The target is ribonuclease P protein component 1 from Thermoprotei.

Target sequence: MKRRGSNLRYHEILGLPVRVISSIDPGIEGVEGIVVNETMKTIEIRVGEREVVTFKSGTRYRFKIPETGEVVDIDGDMLLGRPEDRVRMVLKKR

Starting antibody Fv, with each chain numbered sequentially: VH: QVQLQQPGAELVKPGASVKLSCKASGYTFNYFLINWVKQRPGQGLEWIGNIKPYNGKIHYNEKFKNKATLTVDTSSSTAYMQLSSLTSDDSAVYYCANIAGSSVYWGQGTLVTVSA VL: DIVMTQAAPSVPVTPGESVSISCRSSKSLTHPDGITLLYWFLQRPGQSPQLLIYRGSNRASGVPDRFSGSGSGTAFTLRISRVEAEDVGVYYCLQTLQYPMTFGAGTKLELK

Computed backbone of the complex, before any changes:
């Protein structure tokens, strides 16, 4: 299945360009870089030589999909769990 | 390597102003807030405020809003804090810091000494 | 303003012992989504503060596993097992849930 904006939550997000649009953690708002790691609850963003662990809950992310050029805004709550577990949740839409 | 560089010391007279610098290197300046923190000798840490470099938005601790003025110069990746109408109560170490979840860096601090 | 209280100004310890440092907040630091906006810092003598724990319980990179953070709501604990001489310094909690951001008054860890 090709990675697109409409199905991004079913794919690994590793290596995607990302920006933190908003967060309940004020210190991470505006952080922009590349996803270098993901856990059940976190997304780690590399910003040059600096790495920032962000918590998915309470954070809204903007991803860029290189294959399509799409920009996708996703609430981190929708990305909770591992990529493989999110695929199993394809029928749960909210 | 991420660094927040601050001058080590400033000696100033009562009633004067001082402008403290915090020069960032090793990261993209616009992506991280600059926090300012006061520590009087032998005392605890006190948050003064922060500034978002990419839009200049500032939050002040109300206690300091008539004492401190925060600015940035994005072309030089430098944050500034001006302290006005200095008294002996302003003698302290002043830190700048990024406090971004897992990613936290502190400057070395500037010792401001207010003496006649 | 959220008041952060570290009730013990100092804690004497013998190397090898375990110790707990408490921090309390006047308002819950746990967002409804379950996120806790609390940091722990260590300031060693003559140094800038350094991060130990972020988001209540997450160890920062390079911090030994003998440091652990716990708690939720308004009550938080930093535990240090097998204290070493290099752990001497002042420990501060910081809340970032609400402006102004506020520190606790600090707890000094001292060797007996």
């Amino acid at each position: 299945m090709k990675r697109r904006g409409s199905n991004l939550r079913y794919h690994e997000i590793l290596g995607l360009p990302v920006r933190v649009i908003s967060s309940i953690d004020p210190g991470i708002e505006g952080v922009e870089g590349i996803v270098v790691n993901e856990t059940m609850k976190t997304i780690e963003i590399r910003v040059g030589e600096r790495e920032v662990v962000t918590f998915k809950s309470g954070t809204r992310y903007r991803f860029k999909i290189p294959e399509t050029g799409e920009v996708v805004d996703i609430d981190g709550d929708m990305l909770l769990g591992r990529p493989e577990d999110r695929v199993r949740m394809v029928l749960k839409k909210r | 390597q991420v660094q927040l560089q601050q001058p080590g010391a400033e000696l100033v007279k009562p009633g004067a102003s001082v402008k403290l610098s915090c020069k960032a290197s090793g990261y993209t300046f616009n992506y991280f807030l600059i926090n300012w923190v006061k520590q009087r000798p032998g005392q605890g840490l006190e948050w003064i405020g922060n500034i978002k470099p990419y839009n200049g938005k500032i939050h002040y601790n109300e206690k300091f809003k008539n004492k401190a003025t925060l600015t940035v110069d994005t072309s030089s990746s430098t944050a500034y804090m001006q302290l006005s109408s200095l008294t002996s109560d302003d003698s302290a170490v002043y830190y700048c810091a990024n406090i971004a979840g897992s990613s936290v860096y502190w400057g070395q601090g500037t010792l401001v000494t207010v003496s006649a | 303003d959220i008041v952060m209280t570290q009730a013990a100004p100092s804690v004497p310890v013998t190397p090898g012992e375990s110790v707990s440092i408490s921090c309390r907040s006047s308002k819950s630091l746990t967002h409804p989504d379950g996120i806790t906006l609390l940091y722990w810092f260590l300031q060693r003598p003559g140094q800038s503060p350094q991060l130990l724990i972020y988001r209540g319980s997450n160890r920062a990179s390079g911090v030994p596993d003998r440091f652990s953070g716990s708690g939720s709501g308004t009550a938080f604990t930093l535990r240090i097992s097998r204290v070493e001489a290099e752990d001497v310094g002042v420990y501060y909690c910081l809340q970032t849930l609400q402006y102004p951001m506020t520190f606790g008054a600090g707890t000094k860890l001292e060797l007996k």

All structures and binding outcomes here are computed rather than measured.

## Trial 1

Problem: The starting design is the first template. In its heavy CDR-H3, I99 grazes target G27, A100 grazes target G27, I28 and V52, and S103 hydrogen-bonds to target R50 and packs against V52. What does heavy I99D/A100L/S103K do?

Solution: Predicted affinity is lower, with no reliable pose. Lysine may repel target R50, though any of the swaps could be responsible.

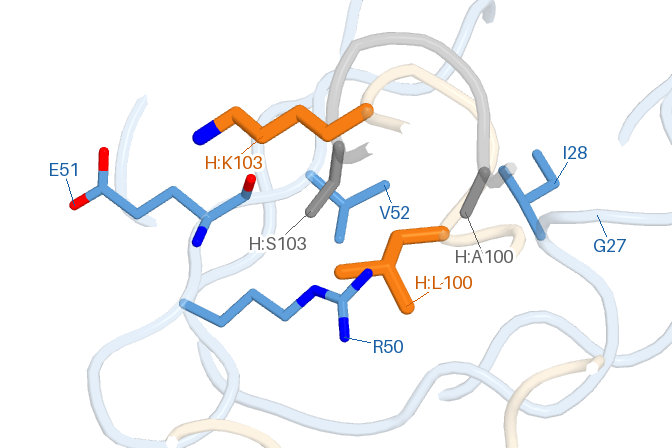
Heavy S103K/A100L, overlaid on the template's pose near target G27, I28, R50 and V52, with old side chains gray, new ones orange and target residues blue. The close-ups each come from a single predicted structure, whose polar contacts are dashed; some don't hold up in repeat predictions, and the text doesn't count them.

## Trial 2

Problem: Heavy F32 packs against target V31, V47, R50 and V52, heavy S103 bonds to target R50, and light L37 contacts target I24 and D25. How does heavy F32D/S103Y with light L37R fare?

Solution: The combination is computed to be unfavorable, and its pose is uncertain. Replacing two hydrophobic contacts with charges probably costs packing.

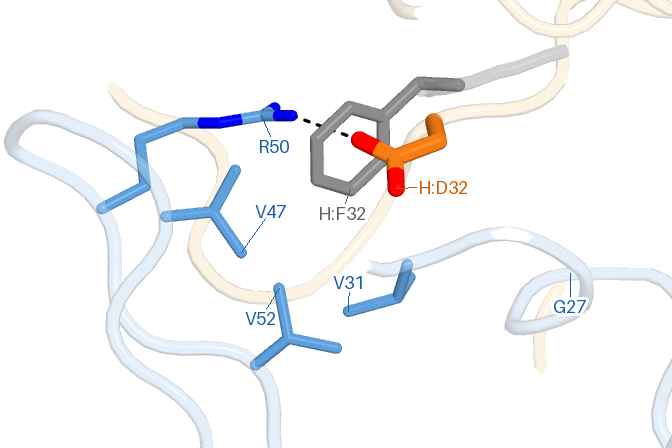
Heavy F32D beside target V31, V47, R50 and V52.

## Trial 3

Problem: Heavy F32 lies against three target valines and R50, while heavy G101 brushes target D25 and I28. What follows from heavy F32I/G101L?

Solution: The modelled interaction gets weaker, without a dependable pose. Isoleucine may not cover the ring's footprint, or leucine may crowd the loop.

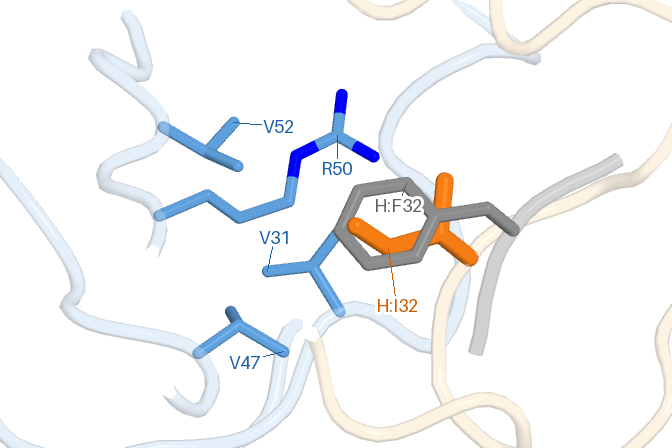
Heavy F32I with target V31, V47, R50 and V52.

## Trial 4

Problem: Heavy A100 skims target G27, I28 and V52, and heavy Y105 rests on target R50. Light D33 contacts target S57, near the like-charged D77. What about heavy A100Y/Y105W with light D33Y?

Solution: The set is predicted to be harmful, and its placement is unclear. Added bulk may outweigh any relief of charge repulsion.

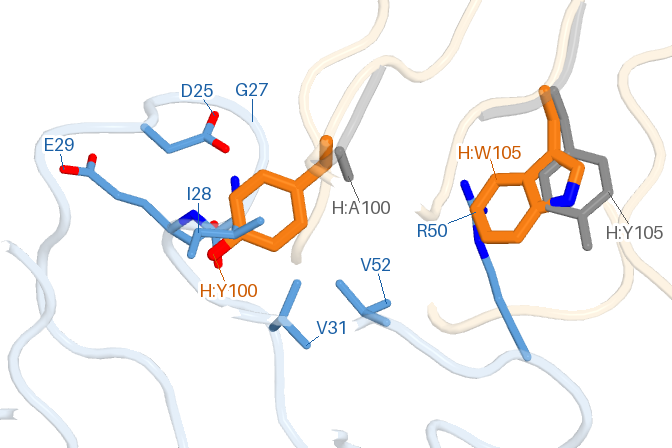
Heavy A100Y/Y105W, overlaid on the template's pose near target G27, I28, R50 and V52.

## Trial 5

Problem: Heavy Y27, in CDR-H1, makes only marginal contact with target R50. What is the effect of heavy Y27D?

Solution: Predicted affinity is lower, and no trustworthy pose emerges. So faint a contact does not explain this; perhaps the loop needs a hydrophobic residue here for support.

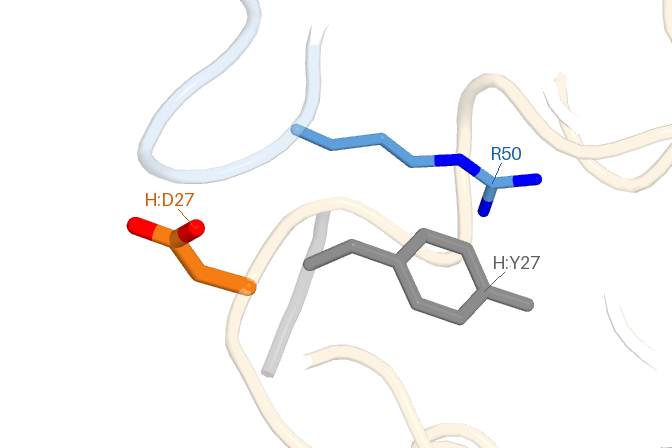
Heavy Y27D, overlaid on the template's pose near target R50.

## Trial 6

Problem: Heavy F32 covers the target's valine patch, and light N58, in CDR-L2, grazes target F55. How does heavy F32Y with light N58D compare?

Solution: The pair is computed to be unfavorable, with the pose in doubt. Both swaps add polarity beside nonpolar surface, a possible cost.

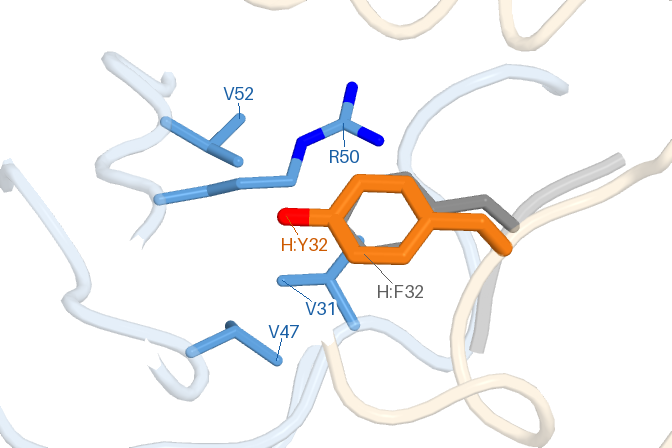
Heavy F32Y beside target V31, V47, R50 and V52.

## Trial 7

Problem: Heavy N98 hydrogen-bonds to and packs against target R50. Heavy G101 brushes target D25 and I28, and light Y39 brushes target D25. What does heavy N98Y/G101S with light Y39K do?

Solution: The modelled interaction gets weaker, and the binder cannot be placed reliably. Tyrosine may be too large to reproduce asparagine's bond, but its effect is not isolated.

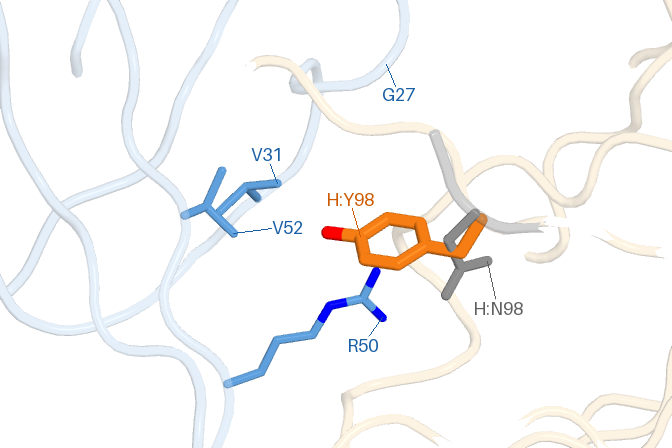
Heavy N98Y, overlaid on the template's pose near target V31, R50 and V52.

## Trial 8

Problem: Heavy F32 sits on the target's valines, heavy A100 skims target G27, I28 and V52, and light N58 grazes target F55. How does heavy F32Q/A100N with light N58M fare?

Solution: It is predicted to be harmful, again without a credible pose. Two polar amides plausibly suit this greasy surface poorly.

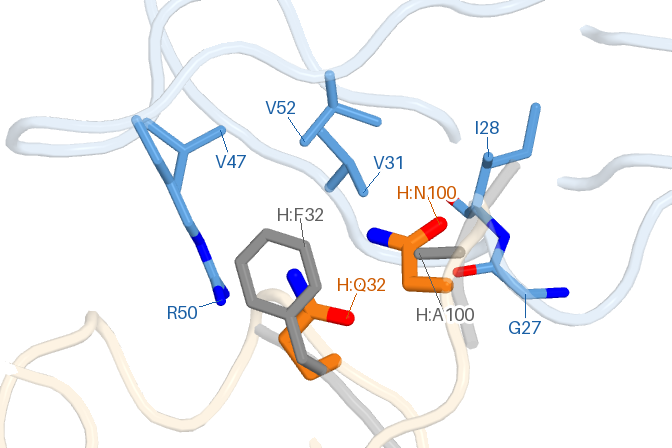
Heavy F32Q/A100N near target I28, V31, V47 and V52.

## Trial 9

Problem: Heavy Y31 hydrogen-bonds to target E32 and packs against E32 and V47. Light L37 contacts target I24 and D25, and light framework Y54 skims target V53 and F55. What follows from heavy Y31E with light L37Y/Y54F?

Solution: Predicted affinity is lower, and the pose is unresolved. One possible cause is repulsion between the new glutamate and target E32.

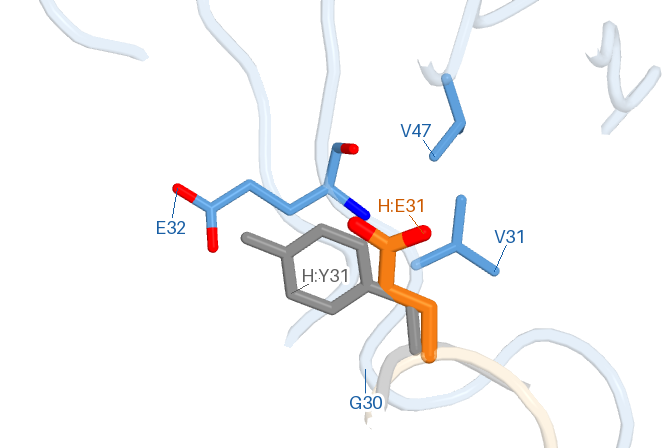
Heavy Y31E, overlaid on the template's pose near target E32 and V47.

## Trial 10

Problem: Heavy Y31 bonds to target E32 and rests on V47. Heavy S102 packs against target V53 and hydrogen-bonds to its backbone. What about heavy Y31F/S102N?

Solution: Predicted affinity is much higher, and this becomes the template. Heavy F31 keeps the packing and exchanges the E32 bond for a backbone-to-backbone bond with target V31. Heavy N102 bonds to the backbones of target E51 and V53 and packs against V52, which heavy S103 releases. Light R55 also bonds to the target V53 backbone, and light I35 reaches target F55. Asparagine's amide probably suits the exposed strand backbone, though both swaps may contribute.

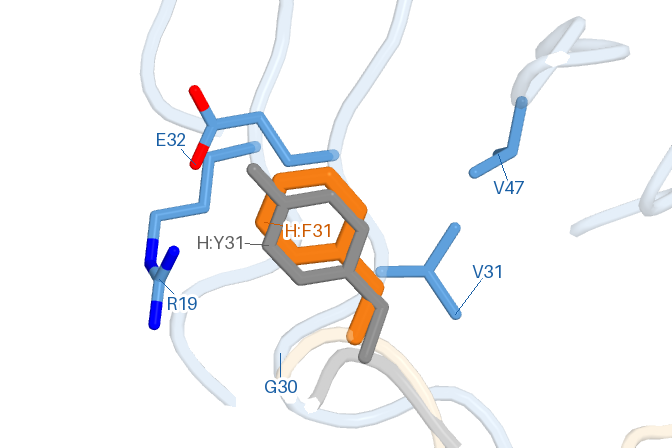
Heavy Y31F beside target V31, E32 and V47.

## Trial 11

Problem: Heavy Y54, in CDR-H2, packs against target E29 and G30. What does heavy Y54D do?

Solution: The swap is predicted to be helpful and joins the template. Heavy D54 forms a salt bridge with target R19, and heavy L33 gains packing on target P26. The charge pair likely outweighs the loss of heavy F31's backbone bond and heavy K52's new proximity to the like-charged R19.

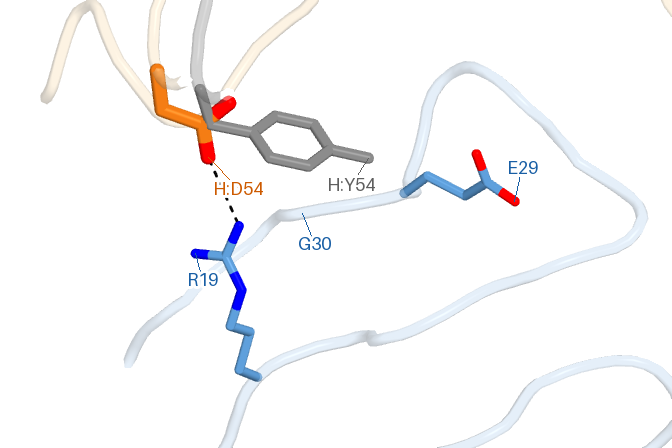
Heavy Y54D with target R19, E29 and G30.

## Trial 12

Problem: Heavy V104, in CDR-H3, only grazes target R50. How does heavy V104A compare?

Solution: The modelled interaction gets weaker. Alanine still grazes R50, but heavy N98 loses its packing there, and the bonds from heavy N102 to target E51 and light R55 to target V53 disappear. Valine probably braces the loop for its neighbors.

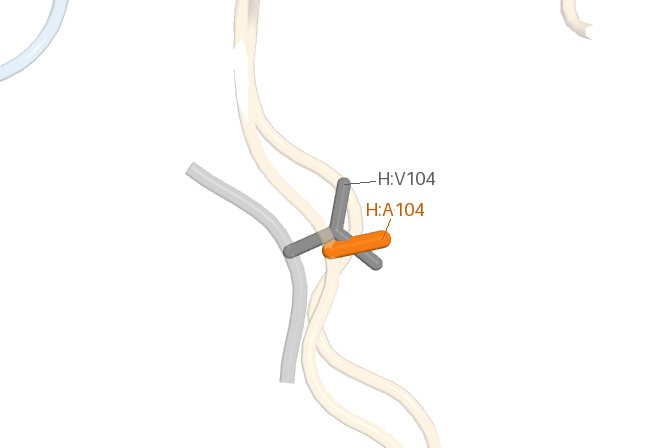
Close-up of heavy V104A, with no target residue near enough to draw.

## Trial 13

Problem: Heavy Y27 now packs against target R50, heavy F32 covers the target's valines, and light Y39 brushes target D25. What follows from heavy Y27W/F32L with light Y39R?

Solution: The set is computed to be strongly unfavorable, with no reliable pose. Every design replacing heavy F32 has fared worse, suggesting that its ring matters, although other swaps always accompany the change.

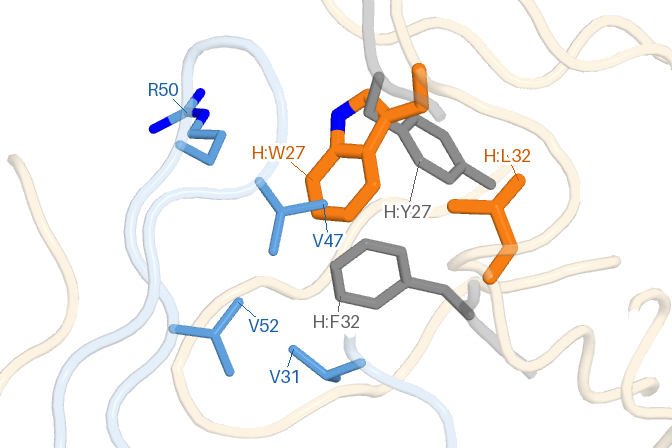
Heavy F32L/Y27W near target V31, V47, R50 and V52.

## Trial 14

Problem: Heavy Y27 rests on target R50, heavy D54 pairs with target R19, and light Y39 brushes target D25. How does heavy Y27I/D54E with light Y39H fare?

Solution: Predicted affinity is higher, and all three swaps enter the template. Heavy E54 keeps the salt bridge, while heavy I27 and light H39 make no lasting target contact. Heavy T28 gains packing on target V47, and light I35 leaves target S57. Heavy K52 no longer sits near target R19, so the longer glutamate may ease repulsion, but no single swap can be credited.

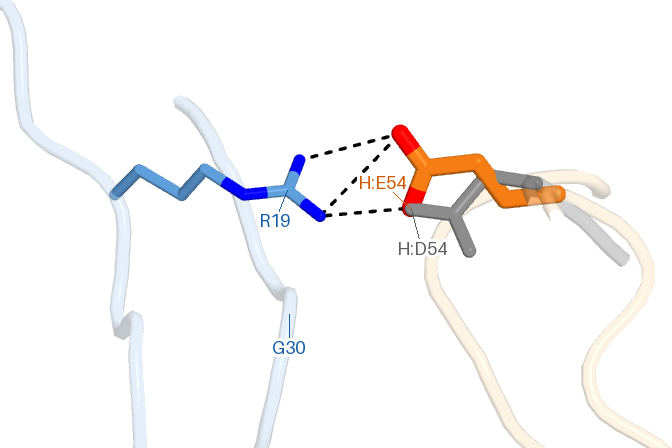
Heavy D54E beside target R19 and G30.

## Trial 15

Problem: Heavy F31 packs against target E32 and V47, and heavy S103 hydrogen-bonds to target R50 through both backbone and side chain. What does heavy F31Y/S103D do?

Solution: The pair is predicted to be harmful, so the template stays. Heavy Y31 packs as before, heavy D103 forms a salt bridge with target R50 and contacts V52, and heavy L33 and A100 reach target G27. However, heavy F32 loses all three target valines, which probably costs more than the bridge returns.

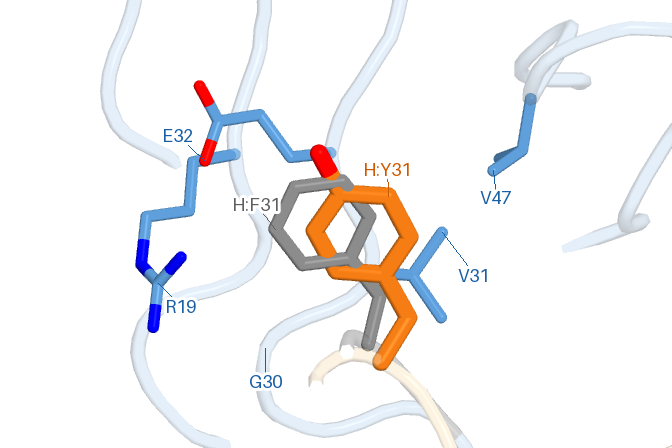
Heavy F31Y near target V31, E32 and V47.

## Trial 16

Problem: Heavy F31 rests on target E32 and V47, and light L97, in CDR-L3, skims target I24. What about heavy F31Y with light L97I?

Solution: The pair is predicted to be harmless, with no real gain, and is not kept. Heavy Y31 retains the packing, and light I97 has no persistent target contact. Either ring seems acceptable, which suggests that heavy S103D drives the loss in trial 15 and heavy S102N the gain in trial 10.

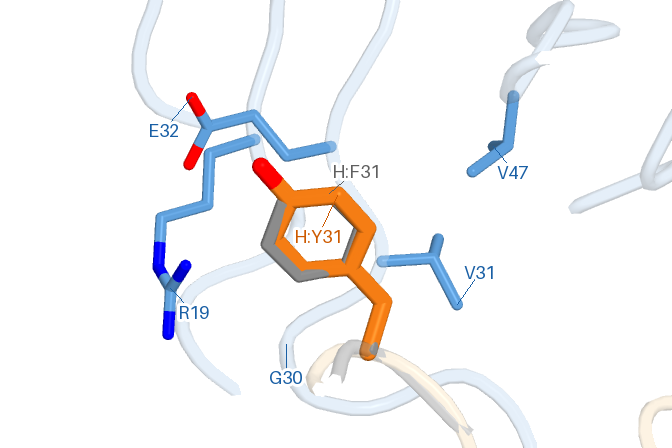
Heavy F31Y with target V31, E32 and V47.

## What the predictions favor

The best design carries heavy Y27I/Y31F/Y54E/S102N and light Y39H. Its predicted affinity is much higher than the starting design's, and its interface is confidently modelled.

Final sequence: VH: QVQLQQPGAELVKPGASVKLSCKASGITFNFFLINWVKQRPGQGLEWIGNIKPENGKIHYNEKFKNKATLTVDTSSSTAYMQLSSLTSDDSAVYYCANIAGNSVYWGQGTLVTVSA VL: DIVMTQAAPSVPVTPGESVSISCRSSKSLTHPDGITLLHWFLQRPGQSPQLLIYRGSNRASGVPDRFSGSGSGTAFTLRISRVEAEDVGVYYCLQTLQYPMTFGAGTKLELK

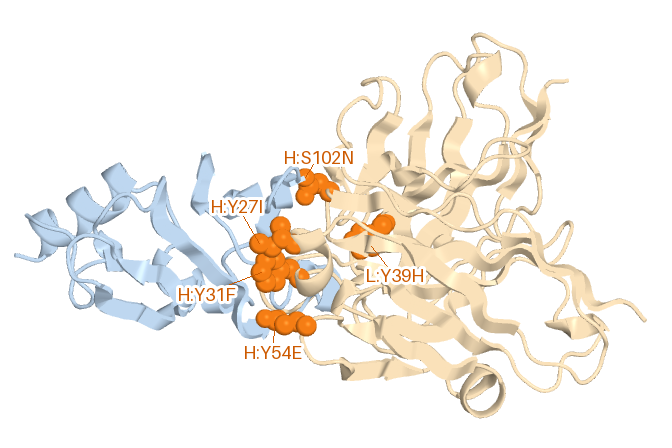
The whole final complex, with the target pale blue, the binder pale orange and side chains that differ from the start as orange spheres.

The predictions favor phenylalanine at heavy 32 against target V31, V47 and V52, and an aromatic ring at heavy 31 against target E32 and V47. Target R50 is held by hydrogen bonds from neutral heavy N98 and S103 and packing from heavy V2, F32 and Y105. Asparagine at heavy 102 suits the backbone of target E51 and V53, and an acid at heavy 54 pairs with target R19.

Light H31, I35 and L37 together cover target I24, D25 and F55, while light R55 pairs with target D25 and bonds to the V53 backbone.

The predictions argue against aspartate at heavy 27 and against trimming heavy V104. More tentatively, since these swaps come in groups, they disfavor replacing heavy F32, enlarging heavy A100 or G101, and putting a charge at heavy 103, even one that complements target R50.